# Nanobody substitutions against a glyoxalase-like protein

The starting design is a 126-residue nanobody that sets all three of its binding loops, CDR1, CDR2 and CDR3, against a glyoxalase-like domain-containing protein from Actinomycetes.

Target sequence: MGKLQCVVLDCPDVMELARFYQVLLGGEVNRPDPRWSTGRGWATLHTETGVLCFQRAKDYQAPQWPDPAYPQQFHLDIEVPDLAEARERVEAMGGTLLRKAGWLVMADPAGHPFCLLRS

Starting design: QVQLVESGGGLVQAGGSLRLSCAASGRTSDIYGVGWFRQAPGKEREIVGAIWFPGDSTYYADSVRGRVTISRDYAQNTVYLQMNSLKPEDTAVYYCAAADAFSNSPEITEKDFDYWGQGTQVTVSS

In CDR1, the binder's Asp30 forms a salt bridge with target Arg40, which also lies near the like-charged binder Arg27. Binder Tyr32 rests on target Gly41 and Gln55 and hydrogen-bonds to the latter. In CDR2, Pro54 meets target Ser37 and Trp42. CDR3 runs along target Gln55, Arg56 and Lys58, holding them through backbone hydrogen bonds and the salt bridges of binder Asp100 and Asp114.

However plausible they look, all structures and binding effects here are computed, not measured. Numbering is sequential along each chain, not an antibody scheme. Each mutant is made from, and compared with, the best design so far.

## 1. Binder position 29

What is the expected affinity change for p.Ser29Trp? None to speak of. Ser29 in CDR1 only grazes target Gly39 and Arg40. Tryptophan leans on both and gains a backbone hydrogen bond with Arg40, while binder Asp30 also settles against that arginine. The added contact brings no predicted benefit, so the starting design stays.

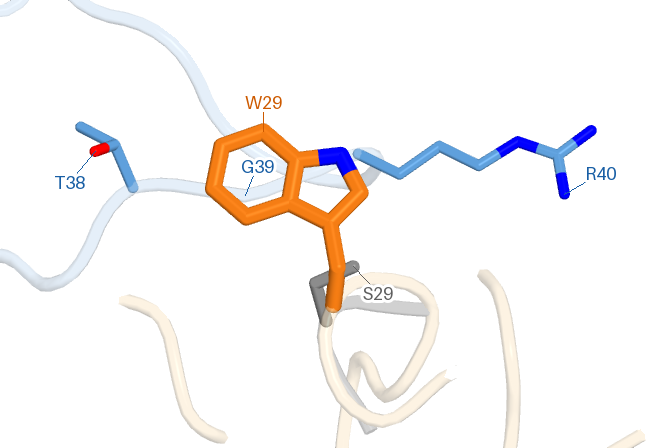
p.Ser29Trp beside target Thr38, Gly39 and Arg40, with the old side chain gray, the new one orange and the target's residues blue. Dashes in these pictures mark polar contacts in a single prediction; the discussion ignores those that don't recur across predictions.

## 2. Binder positions 30, 32 and 53

Can p.Asp30Tyr, p.Tyr32His and p.Phe53Trp together be regarded as beneficial? No, they are predicted to be highly detrimental, and the mutant finds no reliable placement on the target. They remove the charge that pairs with target Arg40, shrink the ring that reaches target Gln55, and enlarge a CDR2 residue near target Ser37. Any of these could be responsible.

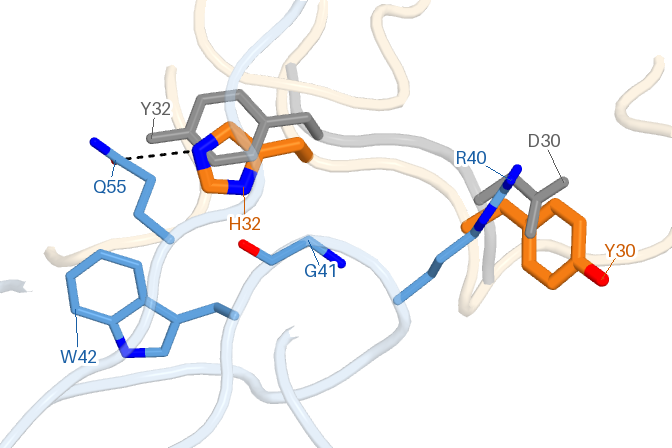
p.Tyr32His and p.Asp30Tyr with target Arg40, Gly41, Trp42 and Gln55.

## 3. Binder position 101

Would p.Ala101Pro compromise the binder's hold? Yes, probably severely: no convincing complex is predicted. Ala101 lies against target Arg56 and Lys58, between two CDR3 residues that hydrogen-bond to the target's backbone. Proline lacks an amide hydrogen and restricts the chain, so it may distort this closely fitted stretch.

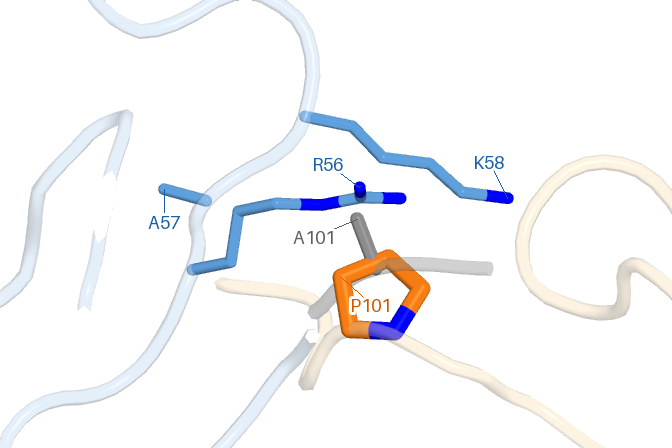
p.Ala101Pro with target Arg56, Ala57 and Lys58.

## 4. Binder positions 29, 54 and 112

Does combining p.Ser29Gly, p.Pro54Ile and p.Asp112Glu hurt binding? Yes, predicted binding suffers badly, and the binder's position becomes uncertain. Ser29 and Asp112 make only glancing contact, whereas Pro54 sits on target Trp42 and shares a backbone hydrogen bond with target Ser37. Losing its rigid ring is a plausible cause, though this mutant cannot isolate it.

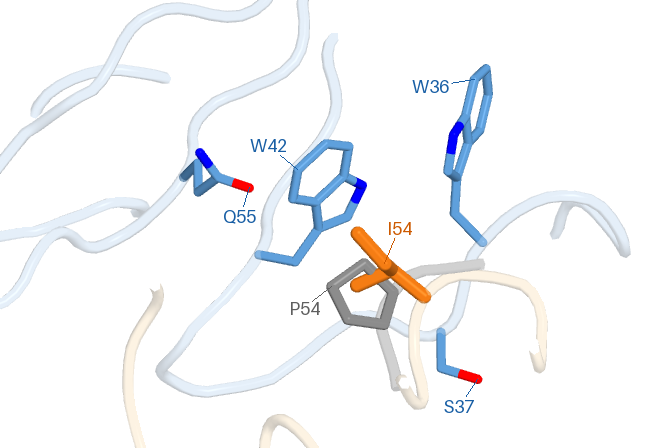
p.Pro54Ile with target Trp36, Ser37, Trp42 and Gln55.

## 5. Binder position 55

What does p.Gly55Arg do to target engagement? It probably strengthens it. Gly55 in CDR2 merely brushes target Arg35. Arginine reaches target Trp36 and Trp42 and hydrogen-bonds to target Gln5, and binder Asp30 moves against target Arg40. A long side chain with a flat, charged tip suits tryptophan rings, which may explain the gain. This mutant becomes the best design so far.

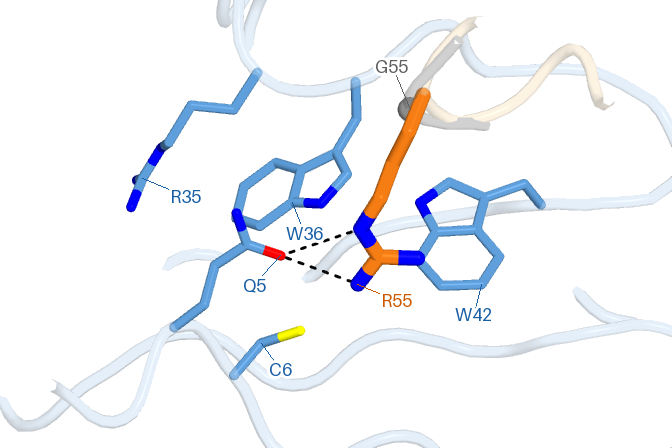
p.Gly55Arg with target Gln5, Arg35, Trp36 and Trp42.

## 6. Binder positions 29 and 102

Would the binder do better or worse after p.Ser29Gln and p.Phe102Asp? Worse, by prediction. Position 29, which now has a backbone hydrogen bond with target Arg40, keeps it. Position 102 still touches target Gln55 and bonds to the backbone of Arg56 and Lys58. These unchanged contacts do not explain the decline, although replacing a ring with a negative charge near target Asp10 might.

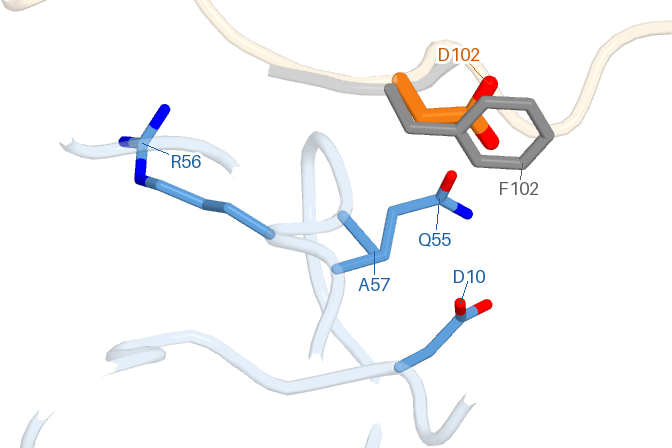
p.Phe102Asp with target Asp10, Gln55, Arg56 and Ala57.

## 7. Binder position 102

What affinity change is expected from p.Phe102Trp alone? Essentially none. Like phenylalanine, tryptophan lies on target Gln55 and keeps the backbone hydrogen bonds with target Arg56 and Lys58. There seems to be room for the larger ring but nothing new for it to grip, so Phe102 stays.

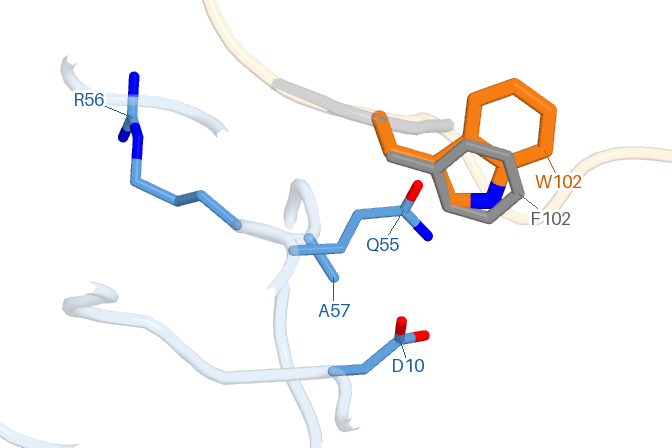
p.Phe102Trp with target Asp10, Gln55, Arg56 and Ala57.

## 8. Binder positions 101 and 102

Are p.Ala101Gly and p.Phe102Tyr beneficial for engagement? No, they are predicted to be inconsequential. Glycine gives up most of alanine's contact with target Arg56 and Lys58, while tyrosine reproduces the contacts of phenylalanine. The backbone pairing survives and may matter more than the lost methyl group. Neither substitution is kept.

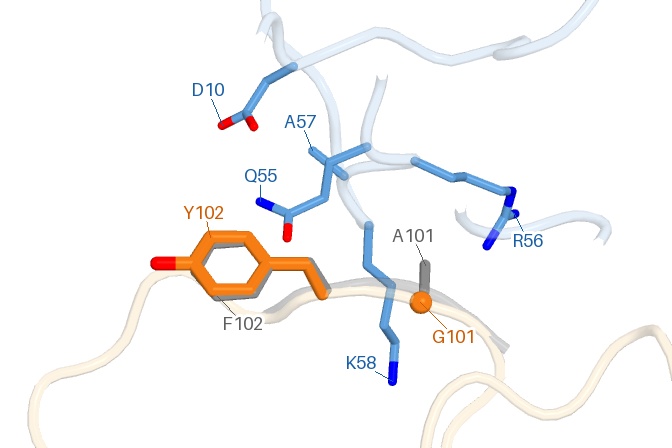
p.Phe102Tyr and p.Ala101Gly with target Gln55, Arg56, Ala57 and Lys58.

## 9. Binder positions 54 and 100

Are p.Pro54Gln and p.Asp100Gln likely to loosen the binder's hold? Yes, greatly, and the model offers no dependable binding arrangement. The first takes away the ring that rests on target Trp42. The second removes the charge needed for a salt bridge with target Arg56. Two loops are disturbed at once, so the blame cannot be divided.

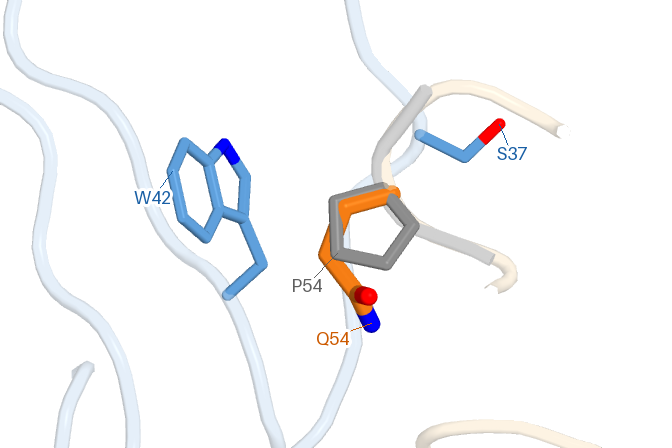
p.Pro54Gln with target Ser37 and Trp42.

## 10. Binder positions 32, 53 and 102

Do p.Tyr32Glu, p.Phe53Met and p.Phe102Trp hurt binding? Yes, heavily in the prediction, leaving no well-defined complex. Trp102 is harmless alone, which points toward the other two. Glutamate cannot cover target Gly41 and Gln55 as a tyrosine ring does, and flexible methionine may support CDR2 less well than phenylalanine.

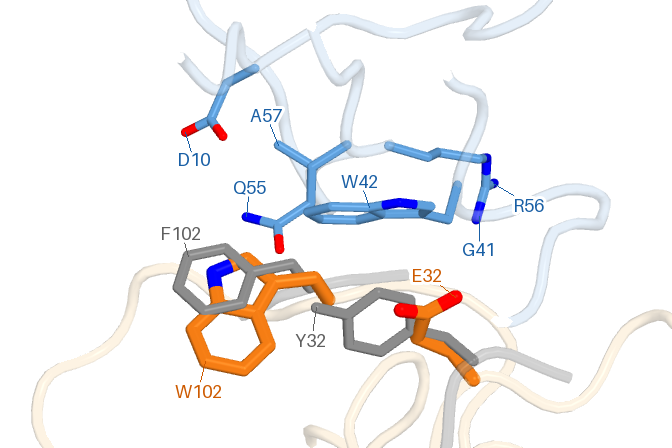
p.Phe102Trp and p.Tyr32Glu with target Gly41, Trp42, Gln55 and Arg56.

## 11. Binder positions 101 and 102

What follows for engagement from p.Ala101Trp with p.Phe102Trp? It is probably weaker. Trp101 adds contact with target Ala57, Trp102 keeps the old contacts, and binder Lys111 gains a backbone hydrogen bond to target Lys58. But the salt bridges from binder Asp100 to target Arg56 and binder Asp114 to target Lys58 break, and binder Arg55 leaves target Trp36. Since Trp102 alone is neutral, added bulk at 101 probably shifts the binder.

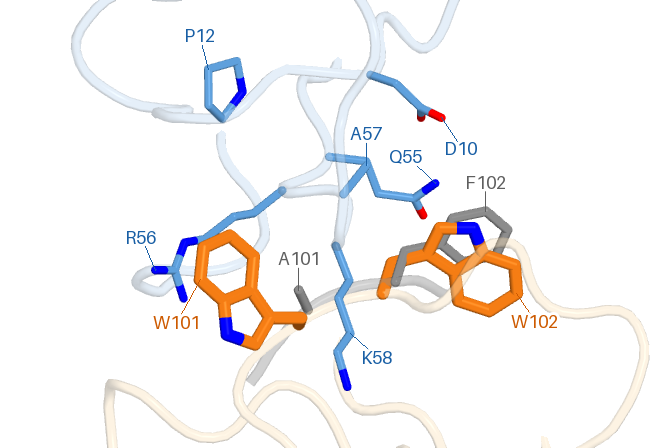
p.Phe102Trp and p.Ala101Trp with target Gln55, Arg56, Ala57 and Lys58.

## 12. Binder positions 30 and 103

Is binding better or worse after p.Asp30Tyr and p.Ser103Thr? Neither; it is predicted to be similar, and the pair is not kept. Tyr30 loses the salt bridge with target Arg40 but still lies against it, while Thr103, like serine, only skims target Lys58. That salt bridge thus seems dispensable, which shifts suspicion in mutant 2 toward positions 32 and 53.

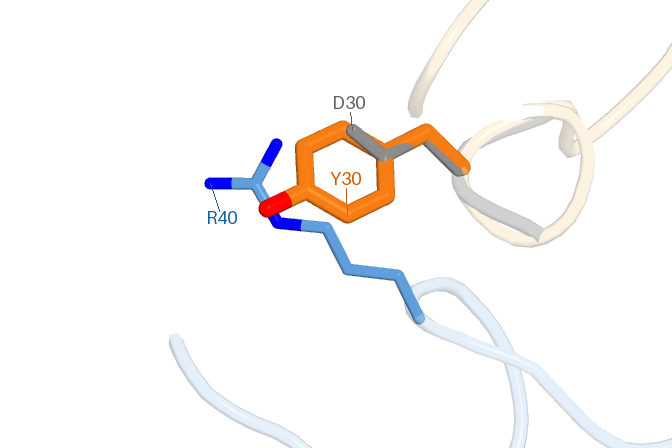
p.Asp30Tyr with target Arg40.

## 13. Binder position 53

What is the expected affinity change for p.Phe53Gly? A large decrease, with no trustworthy placement of the binder. Phe53 hardly meets target Ser37, so lost contact does not account for this. Its ring may instead brace CDR2 and position binder Pro54 and Arg55, whereas glycine would loosen the loop.

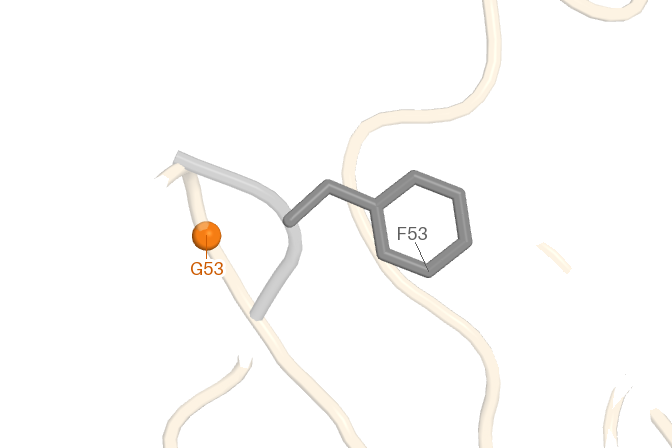
p.Phe53Gly, with no target residue near enough to be drawn.

## 14. Binder positions 29 and 57

Can p.Ser29Asp and p.Ser57Asp be counted as beneficial? Yes, the prediction favors them. Asp29 keeps the backbone pairing with target Arg40, adds a side-chain hydrogen bond to that residue's backbone, and nestles against target Gly39. Binder Asp30 loses its packing against Arg40, and position 57 in CDR2 makes no lasting contact before or after. Asp29 is the likelier contributor, though it is not tested alone. Both enter the best design so far.

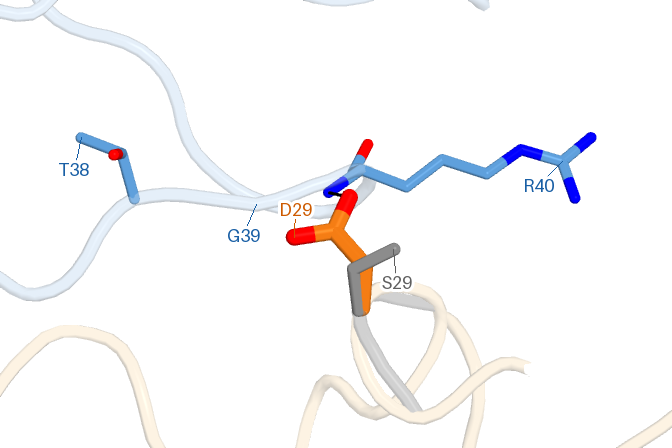
p.Ser29Asp with target Thr38, Gly39 and Arg40.

## 15. Binder positions 30, 100 and 102

Would p.Asp30Arg, p.Asp100Trp and p.Phe102Ile compromise the hold? Yes, very likely and by a wide margin; the modelled binder has no secure position. Arg30 would bring a positive charge toward target Arg40, Trp100 cannot form the salt bridges with target Arg56 and Lys58, and Ile102 removes the ring lying on target Gln55. Poorer charge matching is plausible, but no single cause is established.

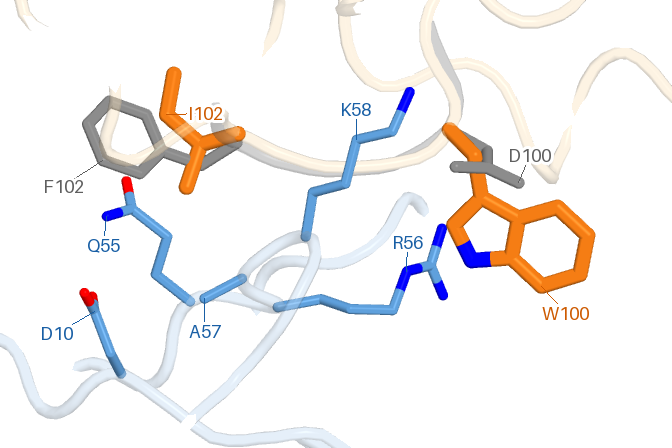
p.Phe102Ile and p.Asp100Trp with target Gln55, Arg56, Ala57 and Lys58.

## 16. Binder positions 106 and 112

Does the pair p.Pro106Leu and p.Asp112Glu hurt binding? No, predicted binding is essentially unchanged, and neither is kept. Position 106 in CDR3 has no stable contact in either form, and position 112 keeps its charge and its faint contact with target Lys58. Glu112 therefore looks an unlikely cause of the loss in mutant 4.

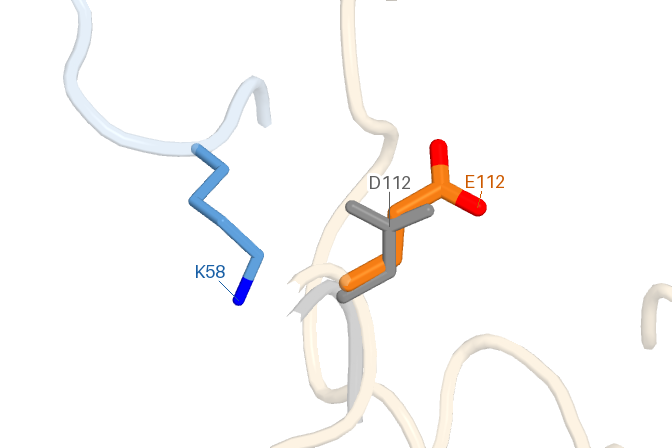
p.Asp112Glu with target Lys58.

## 17. Binder positions 104, 106 and 108

What is the consequence of p.Asn104Tyr, p.Pro106Leu and p.Ile108Val for engagement? It is probably stronger. Asn104 in CDR3 scarcely reaches target Asp10 and Ala57, whereas tyrosine lies against both and hydrogen-bonds to Asp10. Positions 106 and 108 still make no steady contact. Tyr104 is the natural explanation, although it is not isolated. All three join the best design so far.

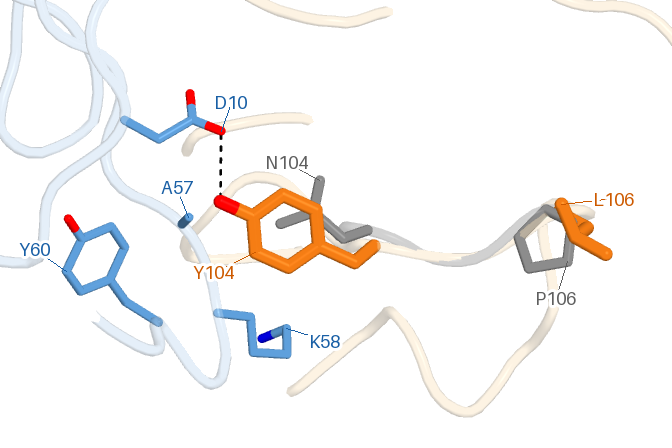
p.Asn104Tyr and p.Pro106Leu with target Asp10, Ala57, Lys58 and Tyr60.

## 18. Binder positions 32 and 104

Would binding be better or worse after p.Tyr32Trp and p.Tyr104Phe? Far worse, according to the prediction. Trp32 stays on target Gly41 but loses Gln55. Phe104 still touches target Asp10 but loses the hydrogen bond and the contact with Ala57. Binder Asp29 gives up target Gly39 and its extra bond to Arg40, binder Asp100 loses its salt bridge with target Arg56, and binder Arg27 sits near the like-charged Arg40. Both substitutions remove a hydroxyl, and either could start this unravelling.

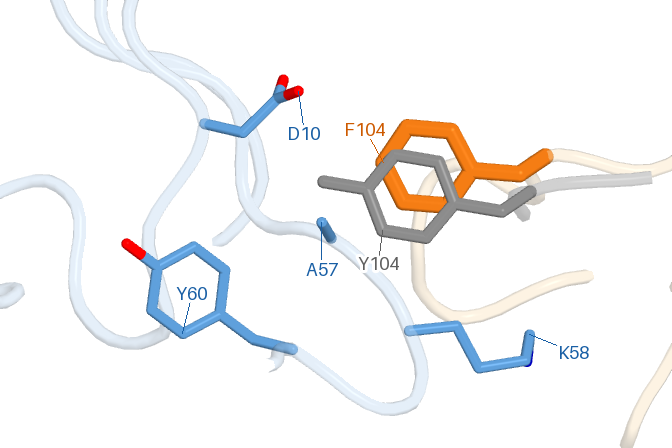
p.Tyr104Phe with target Asp10, Ala57, Lys58 and Tyr60.

## What this target wants from a binder

The best design overall is mutant 17, carrying p.Ser29Asp, p.Gly55Arg, p.Ser57Asp, p.Asn104Tyr, p.Pro106Leu and p.Ile108Val. It is predicted to bind far better than the starting design, with moderate confidence in the modelled interface.

Final design: QVQLVESGGGLVQAGGSLRLSCAASGRTDDIYGVGWFRQAPGKEREIVGAIWFPRDDTYYADSVRGRVTISRDYAQNTVYLQMNSLKPEDTAVYYCAAADAFSYSLEVTEKDFDYWGQGTQVTVSS

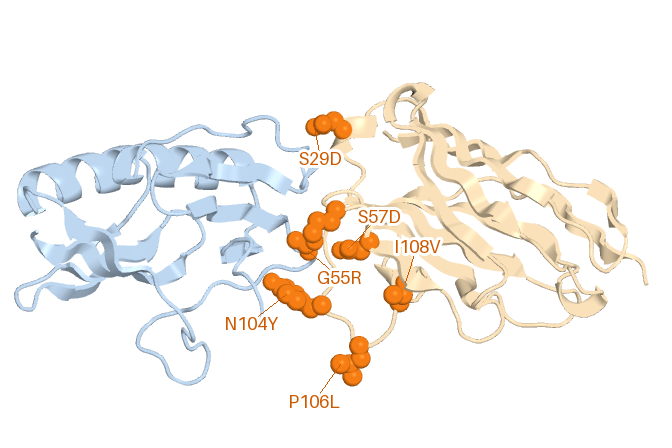
The whole final complex, with the target pale blue, the binder pale orange and the side chains that differ from the start shown as orange spheres.

In CDR1, the predictions favor aspartate at 29, bonding to the backbone of target Arg40, and tyrosine at 32, reaching target Gln55. Position 30 accepts aspartate or tyrosine. In CDR2, they favor keeping Phe53 and Pro54 and placing arginine at 55, whose contact with target Trp36 persists in the final model.

In CDR3, they favor acidic residues at 100 and 114 facing target Arg56 and Lys58, a small residue at 101, any of the three aromatic side chains tried at 102, and tyrosine at 104 to reach target Asp10. Positions 57, 106 and 108 have no demonstrated role of their own.

The predictions argue against glycine at 53 and against proline or great bulk at 101. Every mutant that replaces Tyr32, Pro54 or Asp100 also fares far worse, though always alongside other substitutions, so these three are best left in place.